Client: The target's site has a lone tyrosine standing among acidic side chains. What protein is this, and what are we starting from?

Consultant: It is a pectinesterase inhibitor domain-containing protein from Euphorbiaceae, possibly just one domain. All the structures and binding outcomes here are computed predictions rather than experimental measurements.

Client: The target sequence is: MASLKIFNSVLVFLAIMGTCGSTRLQFPGDNNSEDFISTSCSHTLYYQVCASTLRSDPRSKTADLQGLARIALNISKSYGVATVAHIGDLKSEATGNESLSSCLDECREEYSEAVENLEDVVEALNARSLENVKTLVSSAMTYSDTCEESFEEIQLASPLVDRNLYFSKLCSNFLAISSLLS

The starting design, a 66-residue minibinder, is: QQKTLEEKERELEKMLALAAQLMEKRARRAAARSGGGREQQERDRERVARQFRRIVPYQILFVFLD

Backbone model:
């Protein structure tokens, strides 16, 4: 599962050139925010996740590109925080299962670090330090990989595979949108 | 506007230096948290080194596919 995730990430970046959506980035005006969200999300590898999550925040209708990036960042951070809480719930259900509980402890530590990295992105984005944004987000994405690896190392079924994948998609989409700010 | 190869290499060097600083910060937090002995510190260092190796391919892709 983790090797397939890395493979998908490589395909994601290679497919960006194939969308050619950037060659049609004509902004006919600011009077159609739905078209702006669709256009921005066409630069991401996970279009449906991008469009649905951005549209879930009513501020996206009037946001400029920096506003969309901030919303995508907040969505990723909020999901990381929710995942830490979810791991806590799973731990309470894992009483007596030391292997599962140990993997869940590792995952909680990894996601806590990921959330801290995403907190630091706010400052980097405000400063338009895109190298630091990319570094912090790429680090945050690798923490979900490390969480899955802890289960794979002991051949234990992971209760977090879908969450880890979704978190990676959110981070990937934020990176794609923030890259448009350059 | 496409960046030159030299500009991409310079960007990657900055990002790798930032990643190294981030991993050092993580290692310091782990050391401060553990009253643990030498074995725990070595496990933490190995984990941090593995994490750094995972970051490098993402940064290469982000820079050279951008």
């Amino acid at each position: 599962m983790a090797s397939l995730k890395i493979f998908n990430s490589v395909l994601v970046f290679l497919a960006i050139m194939g969308t050619c959506g950037s060659t049609r980035l004509q902004f006919p005006g600011d009077n159609n925010s739905e078209d702006f969200i669709s256009t921005s999300c066409s630069h991401t590898l996970y279009y449906q996740v991008c469009a649905s999550t951005l549209r879930s925040d009513p501020r996206s209708k009037t946001a400029d590109l920096q506003g969309l990036a901030r919303i995508a960042l907040n969505i990723s951070k909020s999901y990381g925080v929710a995942t830490v809480a979810h791991i806590g719930d799973l731990k309470s259900e894992a009483t007596g299962n030391e292997s599962l509980s140990s993997c869940l402890d590792e995952c909680r530590e990894e996601y806590s670090e990921a959330v801290e990295n995403l907190e630091d992105v706010v400052e980097a984005l405000n400063a338009r330090s895109l190298e630091n944004v990319k570094t912090l987000v790429s680090s945050a994405m690798t923490y979900s990989d490390t969480c899955e690896e802890s289960f794979e190392e002991i051949q234990l079924a992971s209760p977090l595979v879908d969450r880890n994948l979704y978190f990676s998609k959110l981070c990937s989409n934020f990176l794609a949108i923030s890259s448009l700010l350059s | 506007q496409q960046k030159t190869l030299e500009e991409k290499e310079r960007e990657l060097e900055k990002m790798l230096a930032l990643a190294a600083q981030l991993m050092e910060k993580r290692a310091r937090r782990a050391a401060a948290r553990s009253g643990g002995g030498r074995e725990q510190q070595e496990r933490d260092r190995e984990r941090v080194a593995r994490q750094f190796r995972r970051i490098v391919p993402y940064q290469i892709l982000f820079v050279f596919l951008d």

Consultant: That tyrosine is the target's Tyr143. The binder lays two helices across the site, presenting arginines to the glutamates nearby. Each variant is compared with the working design, the best so far.

Client: What does L22Q/L61F do?

Consultant: It is expected to be a much weaker binder. Binder Leu22 rests against target Asn117 and Leu136, and binder Leu61 against target Val10. The variant has no reliable placement, so its contacts are unknown, but glutamine may be too polar beside Leu136.

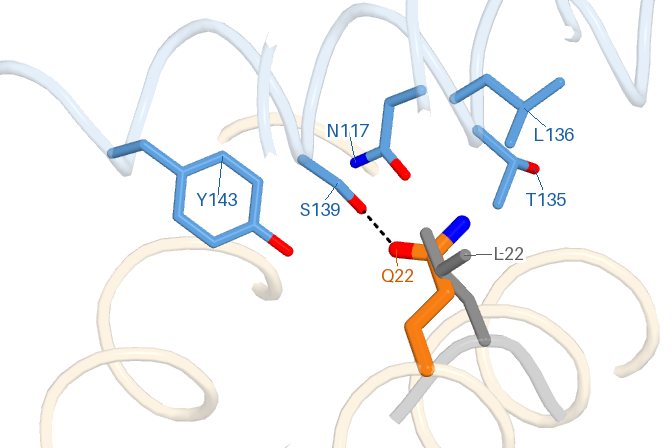
L22Q near target Asn117 and Leu136, with the old side chain gray, the new one orange and target residues blue. Only one of the repeated predictions is pictured each time, with dashes for its possible hydrogen bonds; some don't hold up in repeat predictions, and the text doesn't count them.

Client: And Y58K/F62W?

Consultant: This ranks lower. Binder Tyr58 lies against target Thr142 and hydrogen-bonds to Asp145, while binder Phe62 meets the target's Phe13, Ser138 and Leu175. Tryptophan might crowd that patch, though the variant's position is too uncertain to tell.

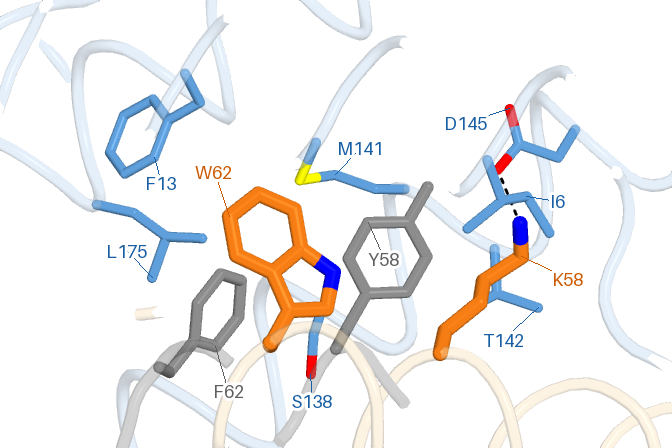
F62W and Y58K near target Phe13, Thr142, Asp145 and Leu175.

Client: How about L18I/R54K/L61T/D66P?

Consultant: The set is predicted to be neutral and is not kept. Binder Ile18 retains leucine's contacts with target Glu131, Asn132 and Thr135. Binder Lys54 preserves arginine's hydrogen bond to target Thr146 and salt bridge to Glu149. Positions 61 and 66 lose their contacts with target Val10 and Lys134, which suggests those are dispensable.

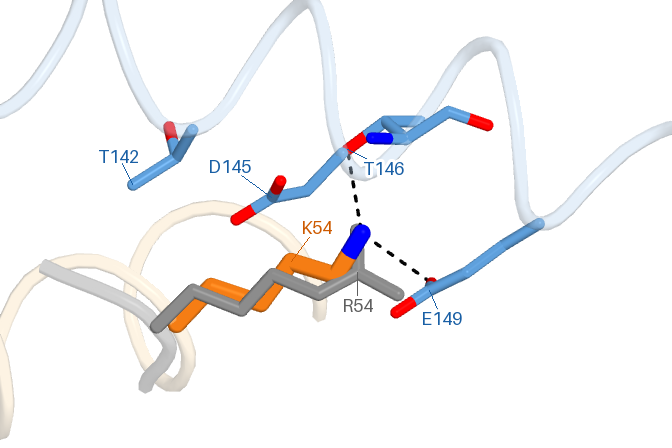
R54K near target Thr142, Thr146 and Glu149.

Client: What happens with L22F/R54Q/Q59R/F62Y?

Consultant: Binding is far less likely, by the model, and no trustworthy complex emerges. Unlike lysine, glutamine at binder position 54 cannot form a salt bridge with target Glu149. But the edits also replace the binder residues that met target Leu136, Thr135 and Leu175, so blame cannot be assigned.

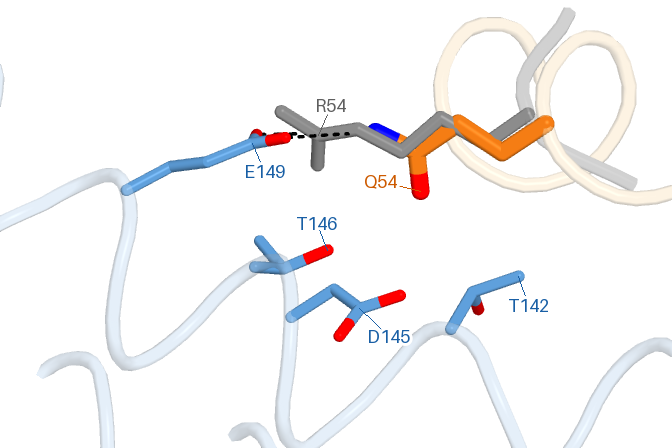
R54Q near target Thr146 and Glu149.

Client: What about V48I/Y58R?

Consultant: The pair is predicted to be deleterious. Binder Val48 has no lasting contact to lose, and arginine could in principle replace Tyr58's hydrogen bond to target Asp145 with a salt bridge. With the variant's placement unresolved, the contacts do not explain the drop.

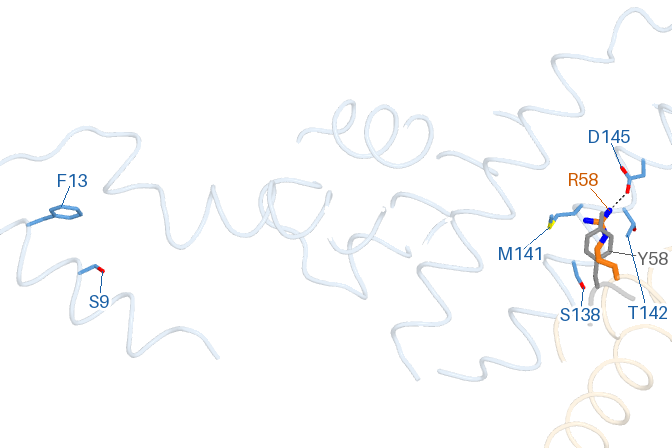
Y58R near target Thr142 and Asp145.

Client: How does L18V/R47E fare?

Consultant: It ranks far lower and finds no convincing fit. Binder Arg47 bridges target Glu106 and Glu109, so a glutamate there would probably turn attraction into repulsion. Valine at 18 also has less reach toward target Asn132 and Thr135.

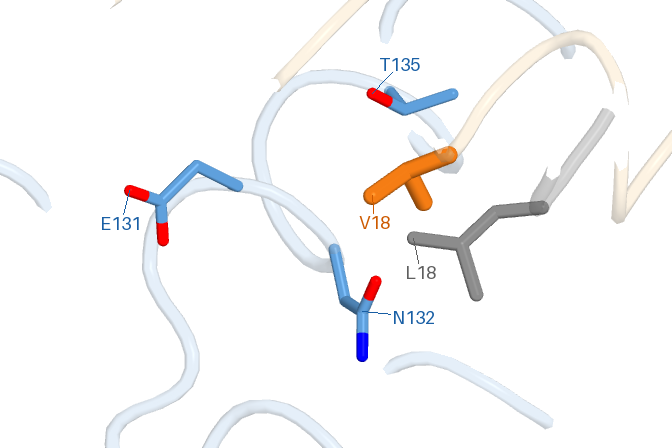
L18V near target Glu131, Asn132 and Thr135.

Client: And Y58F/Q59N?

Consultant: A weaker binder is expected. Phenylalanine lacks the hydroxyl that binder Tyr58 offers target Asp145, and asparagine may fall short of target Thr135, which binder Gln59 hydrogen-bonds to. Both are inferences, since the new arrangement is uncertain.

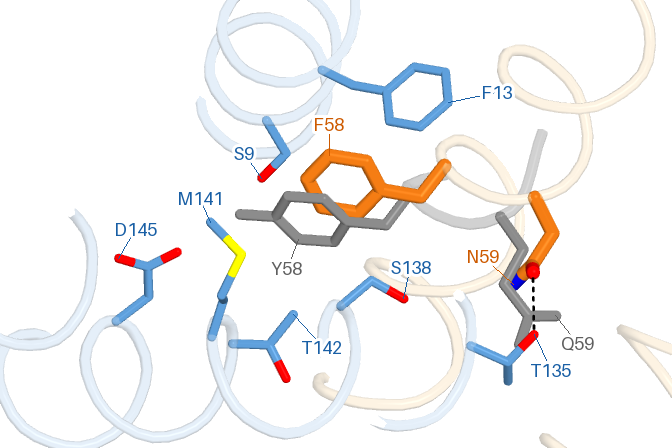
Y58F and Q59N near target Thr135, Thr142 and Asp145.

Client: What comes of M15F/R29I/R33K/L65E?

Consultant: These are predicted to be strongly deleterious, leaving no dependable pose. Isoleucine cannot make binder Arg29's salt bridges to target Glu113 and Glu116, though lysine at 33 keeps the charge facing Glu109. Binder Met15's contacts with target Glu131 and Lys134 may suffer too, and position 65 gains a charge where it met target Leu14.

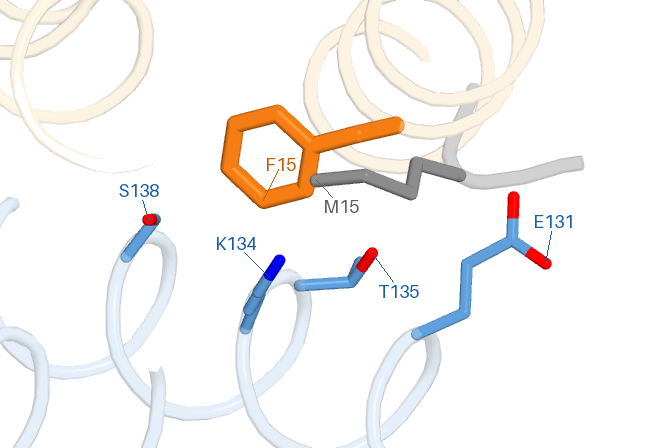
M15F near target Glu131 and Lys134.

Client: How about M15Q/L18Y/I55H/F62L?

Consultant: That variant ranks lower, and its contacts cannot be read. Binder Met15, Leu18 and Ile55, which lie against target Lys134, Thr135 and Ser139 respectively, all become more polar, perhaps loosening the fit. The smaller leucine at 62 cannot be judged separately.

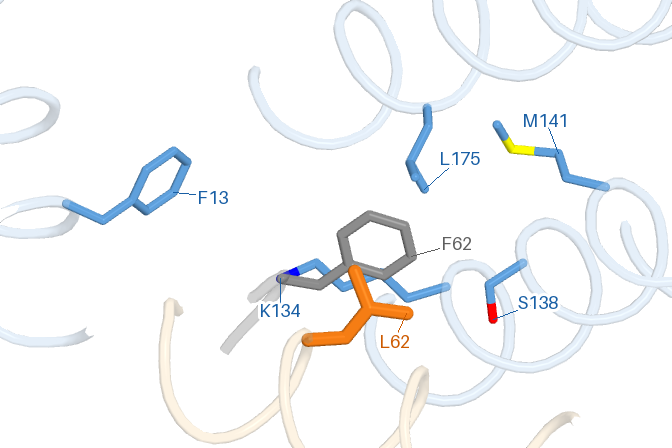
F62L near target Phe13, Ser138 and Leu175.

Client: And L61Q/F62Y?

Consultant: The model makes it less likely to bind. Binder Gln61 lets go of target Val10, and binder Tyr62 keeps Leu175 but loses Phe13 and Ser138. Losing Val10 was tolerated in the variant with L61T, so suspicion falls more on the tyrosine's added hydroxyl.

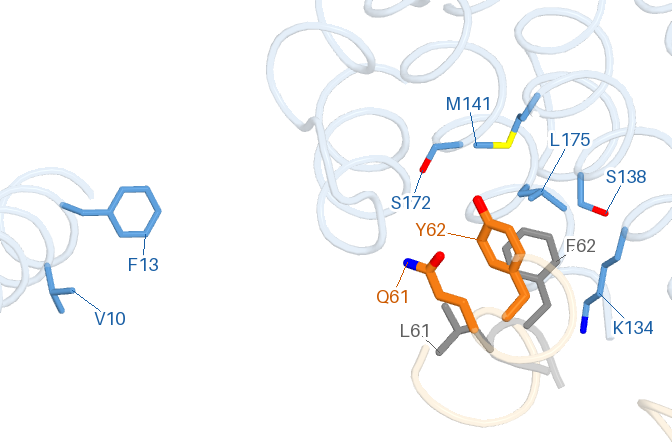
F62Y and L61Q near target Val10, Phe13, Ser138 and Leu175.

Client: What does L22N/F62A give?

Consultant: It should be a far weaker binder, by prediction. Asparagine puts a short polar group by target Leu136, and alanine removes the ring that met target Phe13 and Leu175. Lost hydrophobic contact is a plausible cause, although the model cannot place the variant firmly.

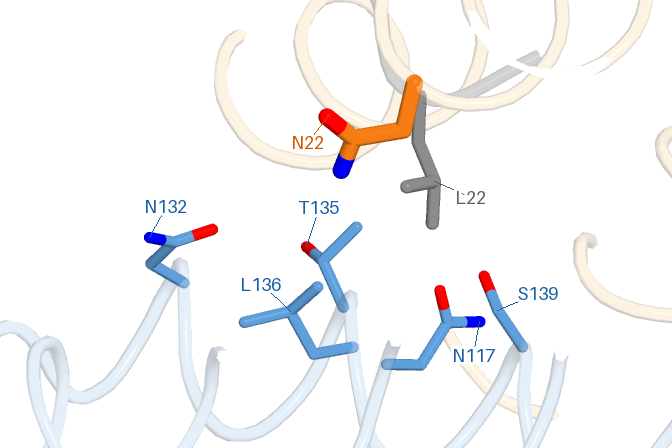
L22N near target Asn117 and Leu136, with the variant laid onto the earlier design's pose.

Client: And L22T/D66E?

Consultant: It ranks much lower, with no settled binding mode. Glutamate at 66 keeps the charge that paired with target Lys134, and even proline there was tolerated. That points to losing binder Leu22, whose shape and hydrophobicity seem to suit target Leu136.

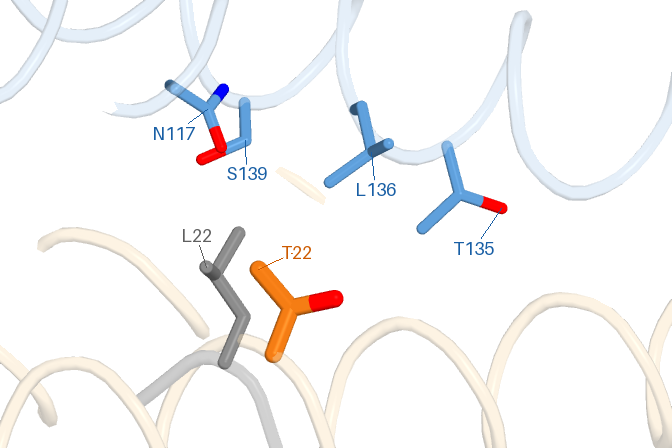
L22T near target Asn117 and Leu136.

Client: What about K14H/M15Q/R33K/R47H?

Consultant: A strongly deleterious effect is predicted. Histidine is mostly uncharged, so binder position 47 probably gives up its salt bridges to target Glu106 and Glu109, and position 14 loses its charge beside Glu131. Four edits and an unreliable pose leave the cause open.

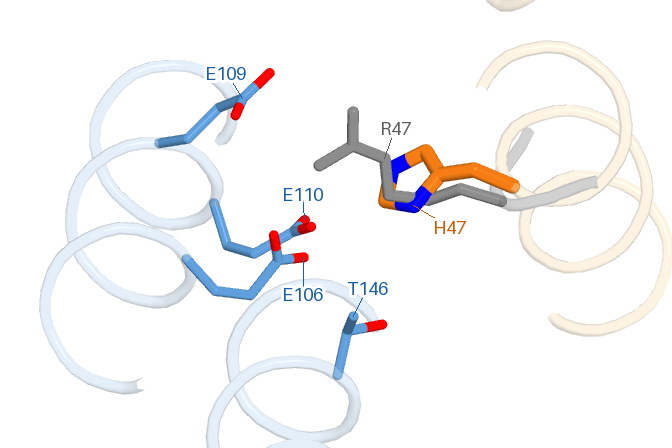
R47H near target Glu106 and Glu109, with the variant laid onto the earlier design's pose.

Client: How does Y58R/L65F do?

Consultant: It ranks lower. Binder Arg58 forms a salt bridge with target Asp145 and lies against Met141 instead of Thr142, while binder Phe65 loses leucine's contact with target Leu14. Binder Gln59 gains a hydrogen bond to target Ser138, but the gains apparently do not cover the losses. The starting sequence remains the working design.

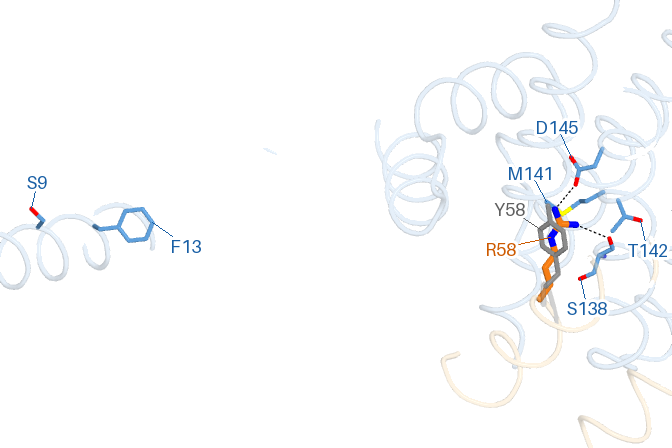
Y58R near target Met141, Thr142 and Asp145.

Client: And V48I/Q51I?

Consultant: This is expected to be a stronger binder, and it becomes the working design. Binder Gln51 hydrogen-bonded to target Thr142 and Thr146, whereas Ile51 nestles against Tyr143 and Thr146. Covering that ring with a nonpolar group may be worth more than hydrogen bonds that water can also supply. Ile48 makes no lasting target contact, so position 51 is the likelier contributor.

Elsewhere, binder Met23 reaches target Tyr143 and binder Arg47 pairs with Glu110, while binder Lys25 loses its salt bridge to Asp120.

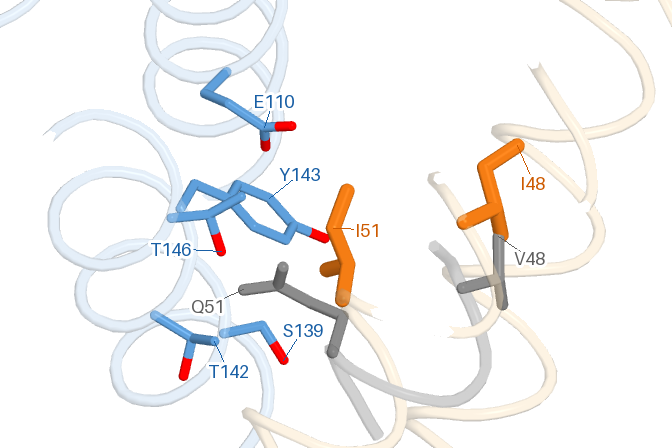
Q51I and V48I near target Thr142, Tyr143 and Thr146.

Client: On that background, what does K14R/R26Y do?

Consultant: It is much less likely to bind, by the model, and is dropped. In the working design, binder Arg26 bridges target Glu109 and Glu110 and leans on Glu113 and Tyr143. A bulky tyrosine may fit poorly there, whereas arginine at 14 keeps its charge near target Glu131. No reliable structure confirms this.

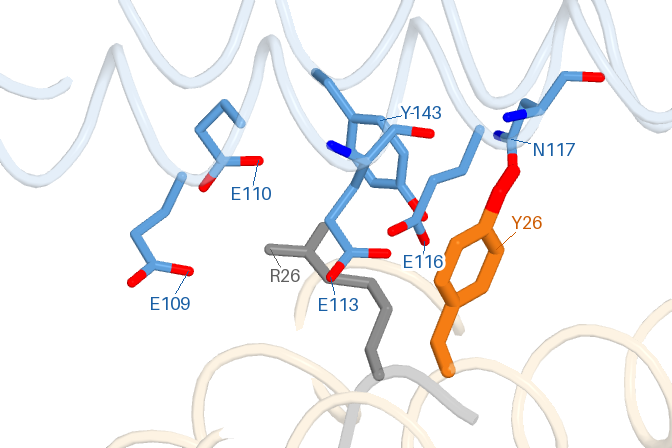
R26Y near target Glu109, Glu110, Glu113 and Tyr143.

Client: What about L18F/R26H/Y58R/Q59V?

Consultant: It ranks far higher and takes over as the working design. Binder Phe18 keeps target Asn132 and Thr135 and adds Leu136. Binder His26 trades arginine's salt bridges for hydrogen bonds to target Glu109 and Tyr143, so a full charge seems unnecessary there. Binder Arg58 lies along target Ser138 and Met141, hydrogen-bonds to Thr142 and upgrades tyrosine's hydrogen bond with Asp145 to a salt bridge. Val59 only grazes the target, much as Gln59 did by this stage.

No single edit can take the credit. Y58R also appeared in two lower-ranking variants, so its value may depend on its neighbours.

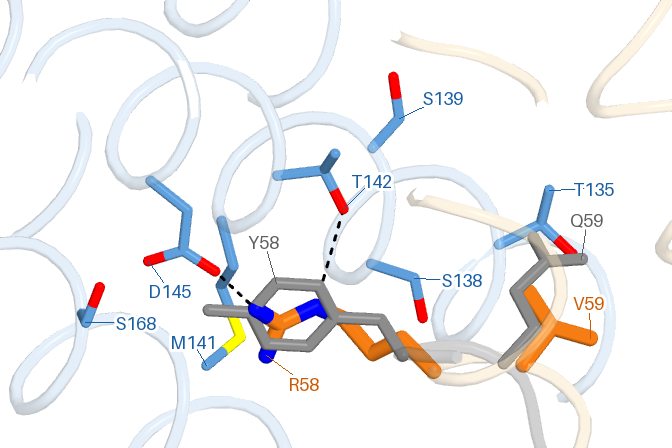
Y58R and Q59V near target Ser138, Met141, Thr142 and Asp145.

Client: And K14R/F62L?

Consultant: The pair is predicted to be beneficial and is kept. Binder Lys14 merely brushed target Glu131, but Arg14 forms a salt bridge with it. Binder Phe62 touched target Lys134, Ser138 and Leu175 in the working design, and Leu62 retains only Lys134. The salt bridge is the more visible gain, though neither edit is isolated. Both appeared earlier in lower-ranking variants, which suggests that companions can obscure an edit's effect.

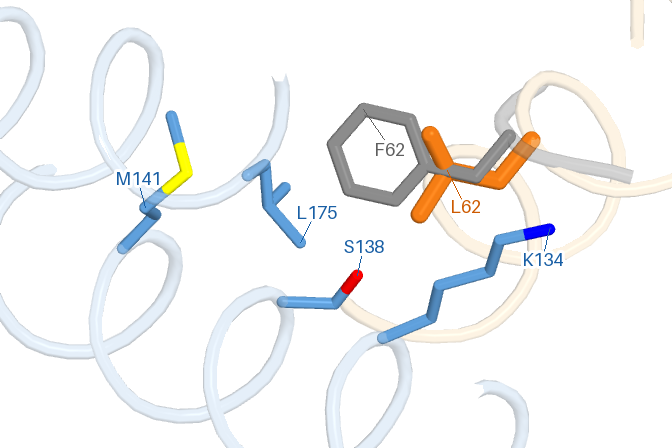
F62L near target Lys134, Ser138 and Leu175.

Client: Which design is best overall?

Consultant: That one, carrying K14R/L18F/R26H/V48I/Q51I/Y58R/Q59V/F62L. It ranks far above the start, and its interface is predicted with confidence.

Its sequence is: QQKTLEEKERELERMLAFAAQLMEKHARRAAARSGGGREQQERDRERIARIFRRIVPRVILLVFLD

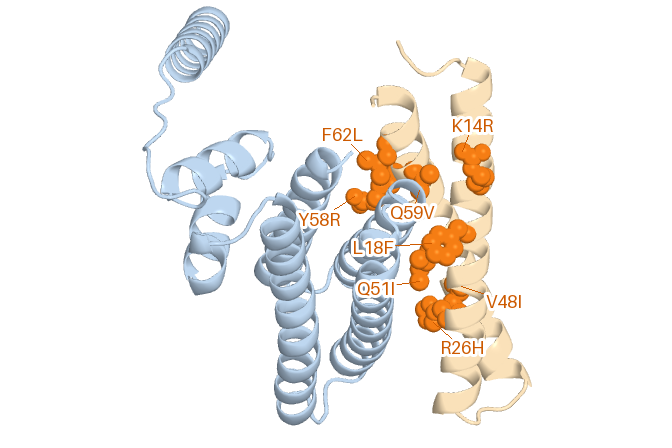
The whole final complex, with the target pale blue, the binder pale orange and the side chains that differ from the start as orange spheres.

Client: So what does this target want from a binder?

Consultant: The predictions favor a largely nonpolar centre flanked by positive charge. In the centre, binder Phe18 and Leu22 cover target Leu136, Ile51 meets Tyr143 and Thr146, and Ile55 meets Ser139 and Thr142. Binder His26 adds hydrogen bonds to target Tyr143 and Glu109.

Around them, binder Arg29, Arg33 and Arg47 face the target's Glu106, Glu109, Glu113 and Glu116. Position 54 wants arginine or lysine for target Glu149, while binder Arg58 pairs with Asp145, Arg14 with Glu131 and Lys25 with Asp120. Binder positions 61 and 66 look permissive, and 62 can do without an aromatic ring.

The predictions argue against replacing binder Leu22 or Met15, removing the positive charge at 29, 47 or 54, or putting tyrosine at 26 or 62. Because every variant combined edits, these cautions remain inferences.